Improving a minibinder against PleD

The target is the bacterial response regulator PleD.

Target sequence: MSGRKILIIDDEEKFCRAIKKALELKTDFQVLTATEGLEGVRLAKTQKPDVVLLDVMMPGMFGTDVAEKLSDDPATSSIPIIFVTAIIKQEEVEAKNYIAGGHSFIAKPVIIDDVIKKINEVL

Starting binder sequence: MLYRELKKGNHRLVVTADEYSITYEIRDGDKVIESETVRADSEPDPPNSALKVIKEFFKMAELSSEEKVKTIDMIFRARKAFREMVAKKAAQ

Predicted starting complex, target first:
Amino acid sequence: MSGRKILIIDDEEKFCRAIKKALELKTDFQVLTATEGLEGVRLAKTQKPDVVLLDVMMPGMFGTDVAEKLSDDPATSSIPIIFVTAIIKQEEVEAKNYIAGGHSFIAKPVIIDDVIKKINEVL
Amino acid sequence: MLYRELKKGNHRLVVTADEYSITYEIRDGDKVIESETVRADSEPDPPNSALKVIKEFFKMAELSSEEKVKTIDMIFRARKAFREMVAKKAAQ
């Protein structure tokens, strides 16, 4: 847990800043952010985060493409990916553990304690 | 040739692919109302092409969160199969 590096890939700058601040306030996580999918792939390769939080619906690149690029590259294929997305409703997520392509989901708007819990579950 | 579909009511998201391209369509009954094709020899995925069709399907079909996740999972699998077909042809 302590000293873990988390990469957030999400085109919403305000969301990235808010989650980074909240995680760093409540944990010892080091949080990196990228607002574009290919930038996120590059950071995953160079910074080697322990977990990636990944938006599904980004302009210019569907989040599943980012997940596939990371999974297909030996340099990043071992990094767990958690989708964080507004396409699902929090009350439905609470009732079920959704998985697509082997990756779990967190609904936006996020509850920071749920984000921390999911991160610790995949570490 | 790959064929996958997800149906909700009268709407279907149909994904087809071969070693040359992958195509996403929204159908209302038998009528194609949106279609996007990504070619294997194009640049990295065209901006927003498949994303536009997928967003429109989610909007039209009134999917639950579970149905949206199943749709994403189907798309994930279809894209993997497409990449494998492209790679197999390139190795010939």

Every structure and binding outcome here comes from computation, not from measurement.

Problem. The starting binder is the first incumbent, the design to beat. Rate D45W+F58Y+F76E for predicted binding: helps, hurts, or neutral?

Solution. It hurts badly, and the candidate cannot be placed reliably on the target. In the incumbent, loop residue Asp45 has no lasting contact, Phe58 in helix 1 meets target Met57, and Phe76 in helix 2 nestles among target Thr64, Ala67, Glu68, Gly101 and His103. Putting a negative charge there, beside Glu68, is a plausible cause, though the three mutations cannot be separated.

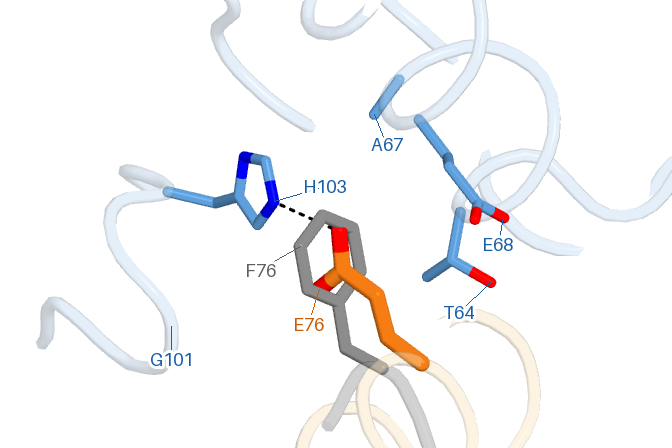
F76E beside target Thr64, Ala67, Glu68, Gly101 and His103, with the old side chain gray, the new one orange and target residues blue. Here and below, any dashes link polar atoms that lie close in one sampled model; the description keeps to bonds found in a majority of the models.

Problem. Assuming P44I+L51Q+R83K were built, would it be expected to outbind the incumbent?

Solution. Probably not; they would be about even, so the incumbent stays. Loop position 44 remains off the interface. Gln51 in helix 1 keeps leucine's contact with target Phe62 and adds a hydrogen bond to the target's Met58 backbone, without an overall gain. Lys83 in helix 2 preserves arginine's salt bridges to target Glu68 and Asp72.

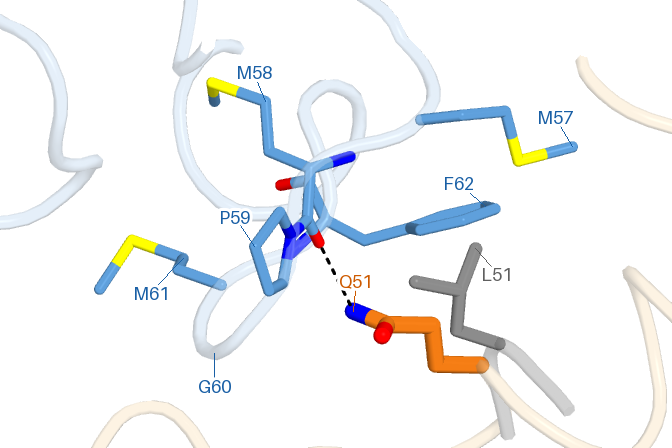
L51Q beside target residues Met57 through Phe62.

Problem. Claim: P47V+K55I+K68A is a better predicted binder than the incumbent. Agree or disagree?

Solution. Disagree; it is predicted to bind worse. Loop residue Val47 reaches target Asp65, whereas proline only grazed Gly60, and Ile55 keeps lysine's contact with target Met57. In helix 2, Ala68 still touches target Ile87 but cannot make lysine's hydrogen bond to that residue's backbone, which may explain the decline.

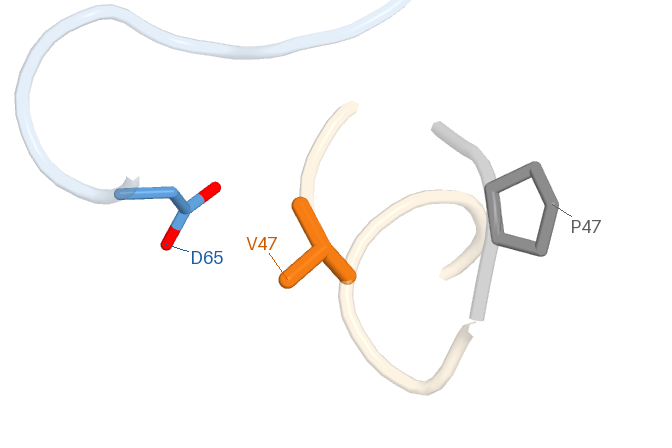
P47V near target Asp65, with the old binder overlaid on the new pose.

Problem. Does E66D+V69I+F76L weaken predicted binding?

Solution. Yes, severely, and no trustworthy binding mode emerges. All three mutations lie in helix 2. In the incumbent, Glu66 forms a salt bridge with target Lys96, and Val69 fits against target Tyr98 and Phe105. A shorter acid, a bulkier neighbor and the loss of the Phe76 ring could each spoil that fit, conservative as they look.

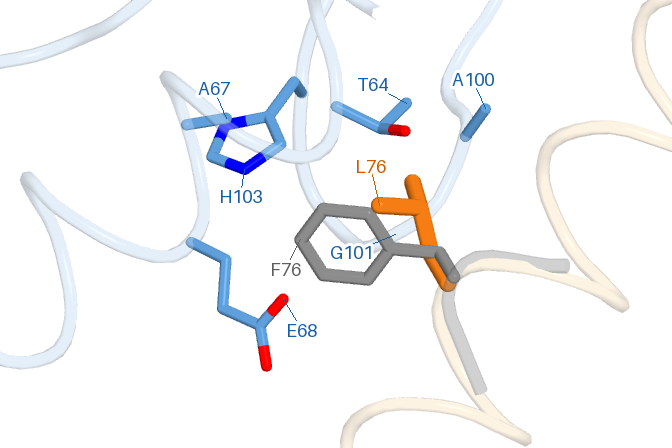
F76L among target Thr64, Ala67, Glu68, Ala100, Gly101 and His103.

Problem. Could N48F+E66V+R79Q cost the binder some of its modelled grip?

Solution. Yes, the grip loosens greatly, leaving the pose uncertain. Loop residue Asn48 only brushed target Gly60, but Glu66 and Arg79 in helix 2 paired with target Lys96 and Asp65, respectively. Neutral valine and glutamine cannot form those salt bridges, a likely part of the loss.

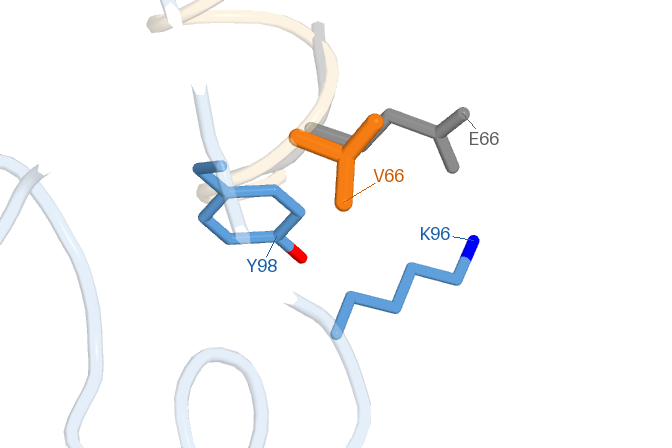
E66V near target Lys96 and Tyr98, with the candidate overlaid on the incumbent's pose.

Problem. How does D45S+L51A+F76H rate in the prediction: helpful, harmful, or neutral?

Solution. Harmful. Ser45 just grazes target Gly60, and Ala51 still touches target Phe62. His76 retains target Thr64 and Glu68 but lets go of Ala67, Gly101 and His103, suggesting that a smaller, more polar ring fills this site poorly. Contacts also shift elsewhere: binder Phe58 leaves target Met57, for example, while binder Ile54 reaches it.

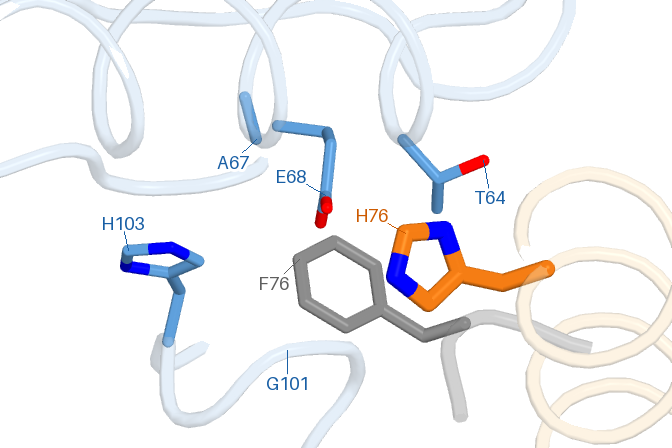
F76H beside target Thr64, Ala67, Glu68, Gly101 and His103.

Problem. If S64L+I72V+R79N were made, should we expect it to beat the incumbent?

Solution. Probably not; it would fall far short. Loop position 64 skims target Glu92 with either side chain, and Val72 in helix 2 keeps isoleucine's contacts with target Ala100 and Phe105. Asn79, short and uncharged, loses the salt bridge to target Asp65 and scarcely reaches Glu68, the clearest suspect. Binder Ser65 also slips away from target Tyr98.

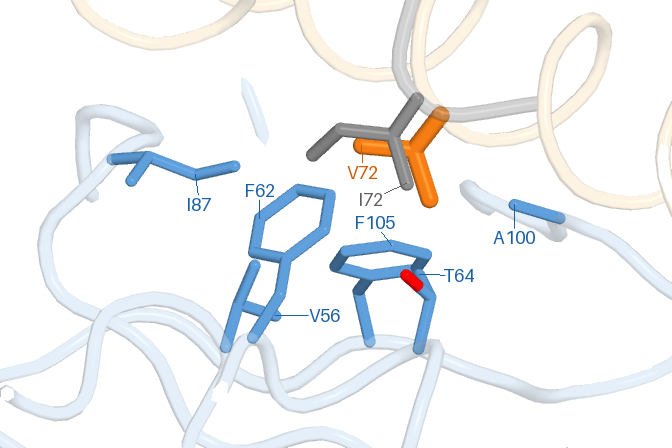
I72V among target Val56, Phe62, Thr64, Ile87, Ala100 and Phe105.

Problem. Claim: L51N+E66R+R83P improves predicted binding. Agree or disagree?

Solution. Disagree; predicted binding is much worse. Asn51 stays against target Phe62. Arg66 still meets target Tyr98, now with a backbone hydrogen bond, but its reversed charge ends the pairing with Lys96. Pro83 gives up the salt bridges to target Glu68 and Asp72, and proline may also distort helix 2.

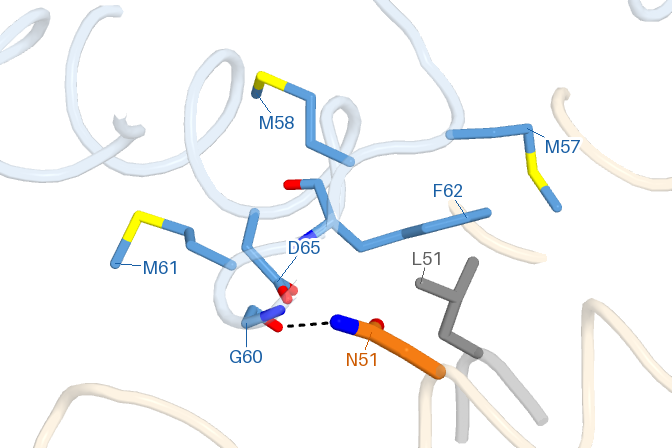
L51N near target Met57, Met58, Gly60, Met61, Phe62 and Asp65.

Problem. Is E66Y+V69S+D73H predicted to weaken binding?

Solution. Yes, sharply, with no dependable pose to inspect. Tyr66 lacks the charge that paired with target Lys96, and Ser69 offers little nonpolar surface to target Tyr98 and Phe105. His73 replaces a helix 2 aspartate that lay against target Ala100 and hydrogen-bonded to the Gly101 backbone. Any of these could contribute.

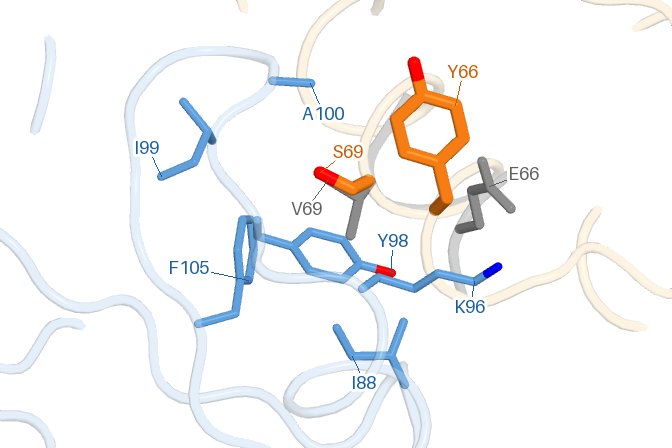
V69S and E66Y near target Ile88, Lys96, Tyr98, Ile99, Ala100 and Phe105.

Problem. Might D73E+I75V+R79I loosen the binder's computed hold on the target?

Solution. Yes, drastically, and its placement becomes unreliable. Ile75 in helix 2 had only a glancing contact with target Phe62, so the other mutations seem likelier causes. Glu73 may be too long for the hydrogen bond to target Gly101, and Ile79 has no charge to offer target Asp65.

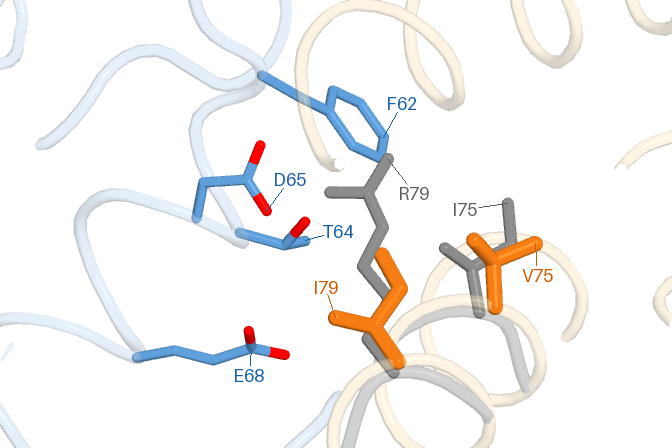
R79I and I75V near target Phe62, Thr64, Asp65 and Glu68, with the candidate overlaid on the incumbent's pose.

Problem. Rate the predicted effect of E66D+F76I+R83Q: helps, hurts, or neutral?

Solution. It hurts. Asp66 stays with target Tyr98 and gains a backbone hydrogen bond there, but no longer pairs with Lys96. Ile76 keeps target Thr64 and Gly101 while trading Ala67, Glu68 and His103 for Phe83 and Ala100. Neutral Gln83 forfeits both of arginine's salt bridges. The new contacts apparently do not repay the lost charge pairs.

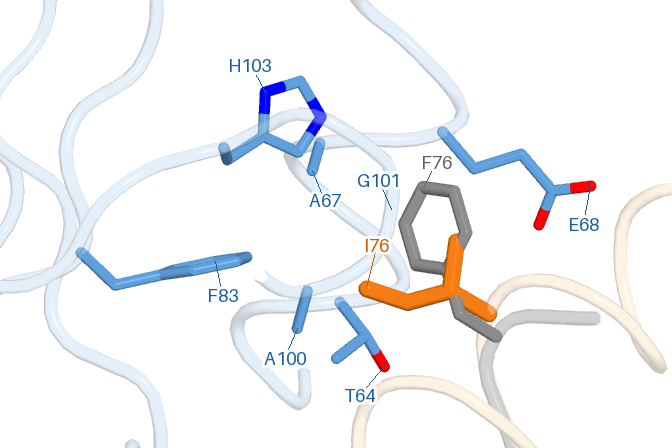
F76I among target Thr64, Ala67, Glu68, Phe83, Ala100, Gly101 and His103.

Problem. Assuming D45E+I54V+R83K were built, would it be expected to bind better than the incumbent?

Solution. Most likely, yes, and it becomes the new incumbent. Glu45, one carbon longer than aspartate, forms a new salt bridge from the loop to target Lys69. Val54 in helix 1 remains against target Phe62, and Lys83 keeps the bridges to target Glu68 and Asp72. The added charge pair is an appealing explanation, although D45E is not tested alone.

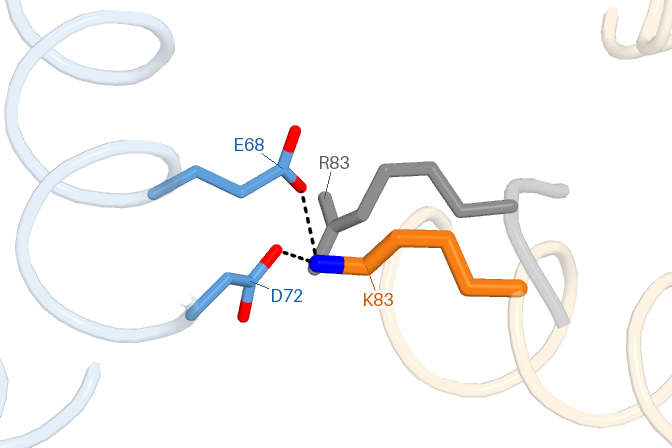
R83K beside target Glu68 and Asp72.

Problem. Claim: adding A50L+L51Q+A78S to this new incumbent gives a better predicted binder. Agree or disagree?

Solution. Disagree; it is expected to bind worse. Leu50 in helix 1 touches target Phe62 as alanine did, Gln51 adds contact with target Met57 and a hydrogen bond to the Met58 backbone, and Ser78 stays off the interface. Elsewhere, binder Arg79 gains a bridge to target Asp65, while binder Ser49 loses its hydrogen bond to that residue and binder Ile72 leaves target Phe105. These mixed changes do not clearly explain the result.

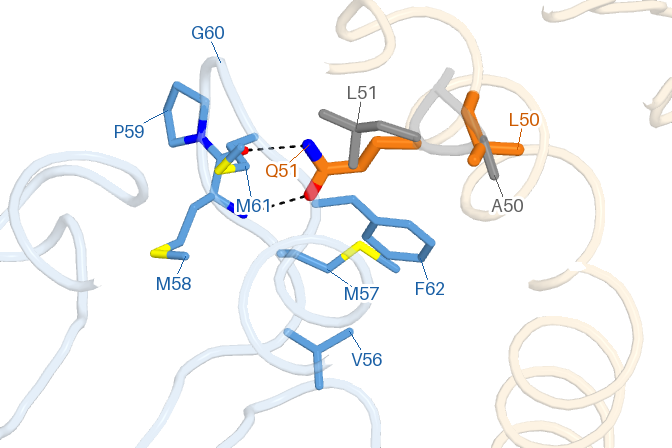
L51Q and A50L beside target residues Val56 through Phe62.

Problem. Does E45L+P47K+F76Y weaken modelled binding?

Solution. Yes, greatly. Leu45 touches target Leu38, Met61, Asp65 and Lys69 but gives up the salt bridge, and Lys47, like proline, only skirts target Gly60. Tyr76 hydrogen-bonds to target Ser71 and His103, yet loses the contacts with target Phe83 and Ala100 that phenylalanine makes in this incumbent. Extra polar bonds seemingly do not offset the altered ring fit and the missing charge.

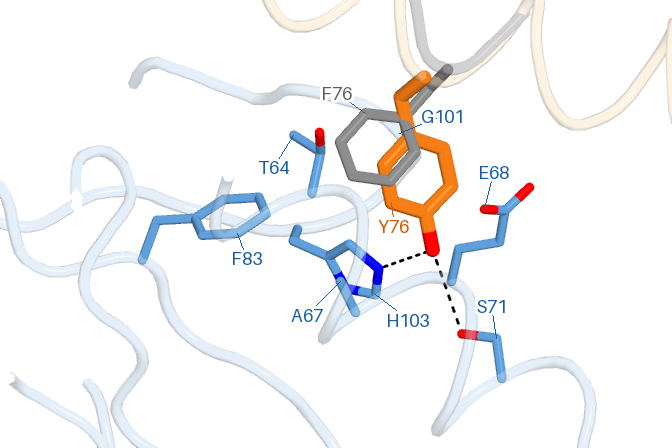
F76Y among target Thr64, Ala67, Glu68, Ser71, Phe83, Gly101 and His103.

Problem. Could P44I+L51Q+A61G cost the binder some of its predicted grip?

Solution. No, the grip tightens, and this candidate becomes the incumbent. Neither loop residue, Ile44 or Gly61, has a lasting target contact. Gln51 again meets target Met57 and Phe62 and bonds to the Met58 backbone, while binder Pro46 settles against target Leu38 and Met61. A few contacts vanish, including binder Ile72's with target Phe105. Since L51Q also appears in an even and a losing candidate, the gain probably depends on context, perhaps on how the loops sit.

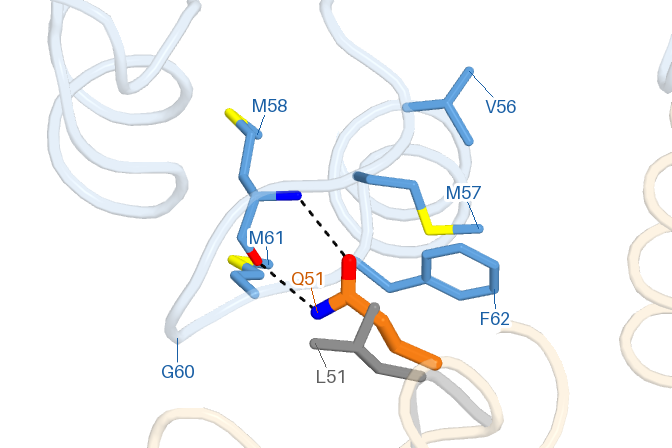
L51Q near target Val56, Met57, Met58, Gly60, Met61 and Phe62.

Problem. Is R39K+D73E+K83R predicted to help, hurt, or make no difference?

Solution. It hurts badly. Position 39, on a binder strand, stays clear of the target, and Arg83 makes the same salt bridges as lysine. Glu73 still touches target Ala100 but loses the hydrogen bond to the Gly101 backbone, and binder Pro46 and Gln51 each shed a contact. D73E is the leading suspect, since the other candidate carrying it also fares very poorly.

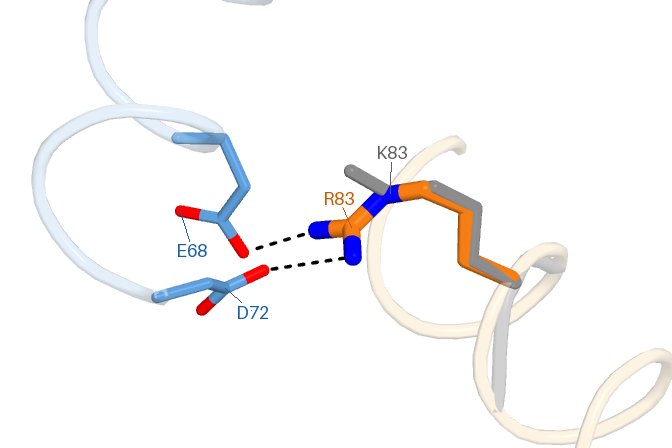
K83R beside target Glu68 and Asp72, with the old binder overlaid on the new pose.

The best design overall carries P44I+D45E+L51Q+I54V+A61G+R83K. It has a confidently modelled interface and is predicted to bind far better than the starting binder.

Final binder sequence: MLYRELKKGNHRLVVTADEYSITYEIRDGDKVIESETVRADSEIEPPNSAQKVVKEFFKMGELSSEEKVKTIDMIFRARKAFKEMVAKKAAQ

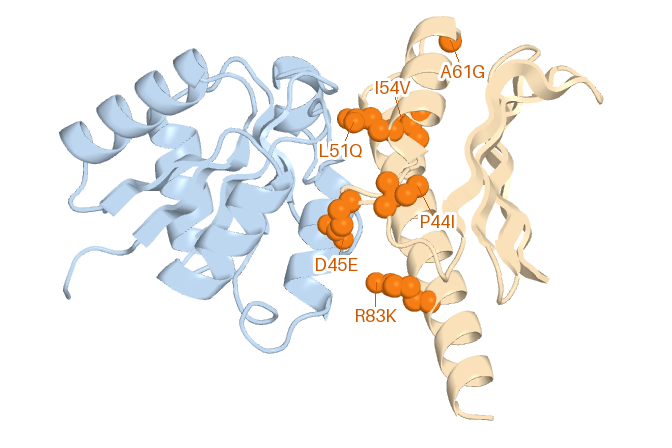
The final complex, with the target pale blue, the binder pale orange and side chains that differ from the start shown as orange spheres.

The predictions favor keeping helix 2 as the core of the interface, though mutations always come in groups, so individual preferences are inferences. Binder position 76 appears to want phenylalanine's flat, nonpolar ring against target Thr64, Ala67, Phe83, Ala100, Gly101 and His103. Binder Val69 and Ile72 supply further hydrophobic contact, the first with target Tyr98 and Phe105, the second with target Phe62, Thr64 and Ala100.

Around that core, the models favor polar side chains of suitable reach: binder Ser65 for target Glu92 and the Lys89 backbone, Glu66 for target Lys96, Lys68 for the target's Ile87 backbone, and Asp73 for its Gly101 backbone. Positive charges suit the target's acidic patch, with binder Arg79 pairing with Glu68 in the final model, and either lysine or arginine at 83 reaching Glu68 and Asp72.

Helix 1 and the loop before it seem more adaptable. Binder Ala50, Gln51, Val54 and Phe58 together cover target Met57 and Phe62, and binder Pro46 rests on target Leu38, Gly60 and Met61. Glu45 arrives with a predicted gain, although its salt bridge is not among the final model's contacts. The predictions argue against replacing binder Phe76, lengthening Asp73, shortening Glu66, or removing the charge at 66, 79 or 83.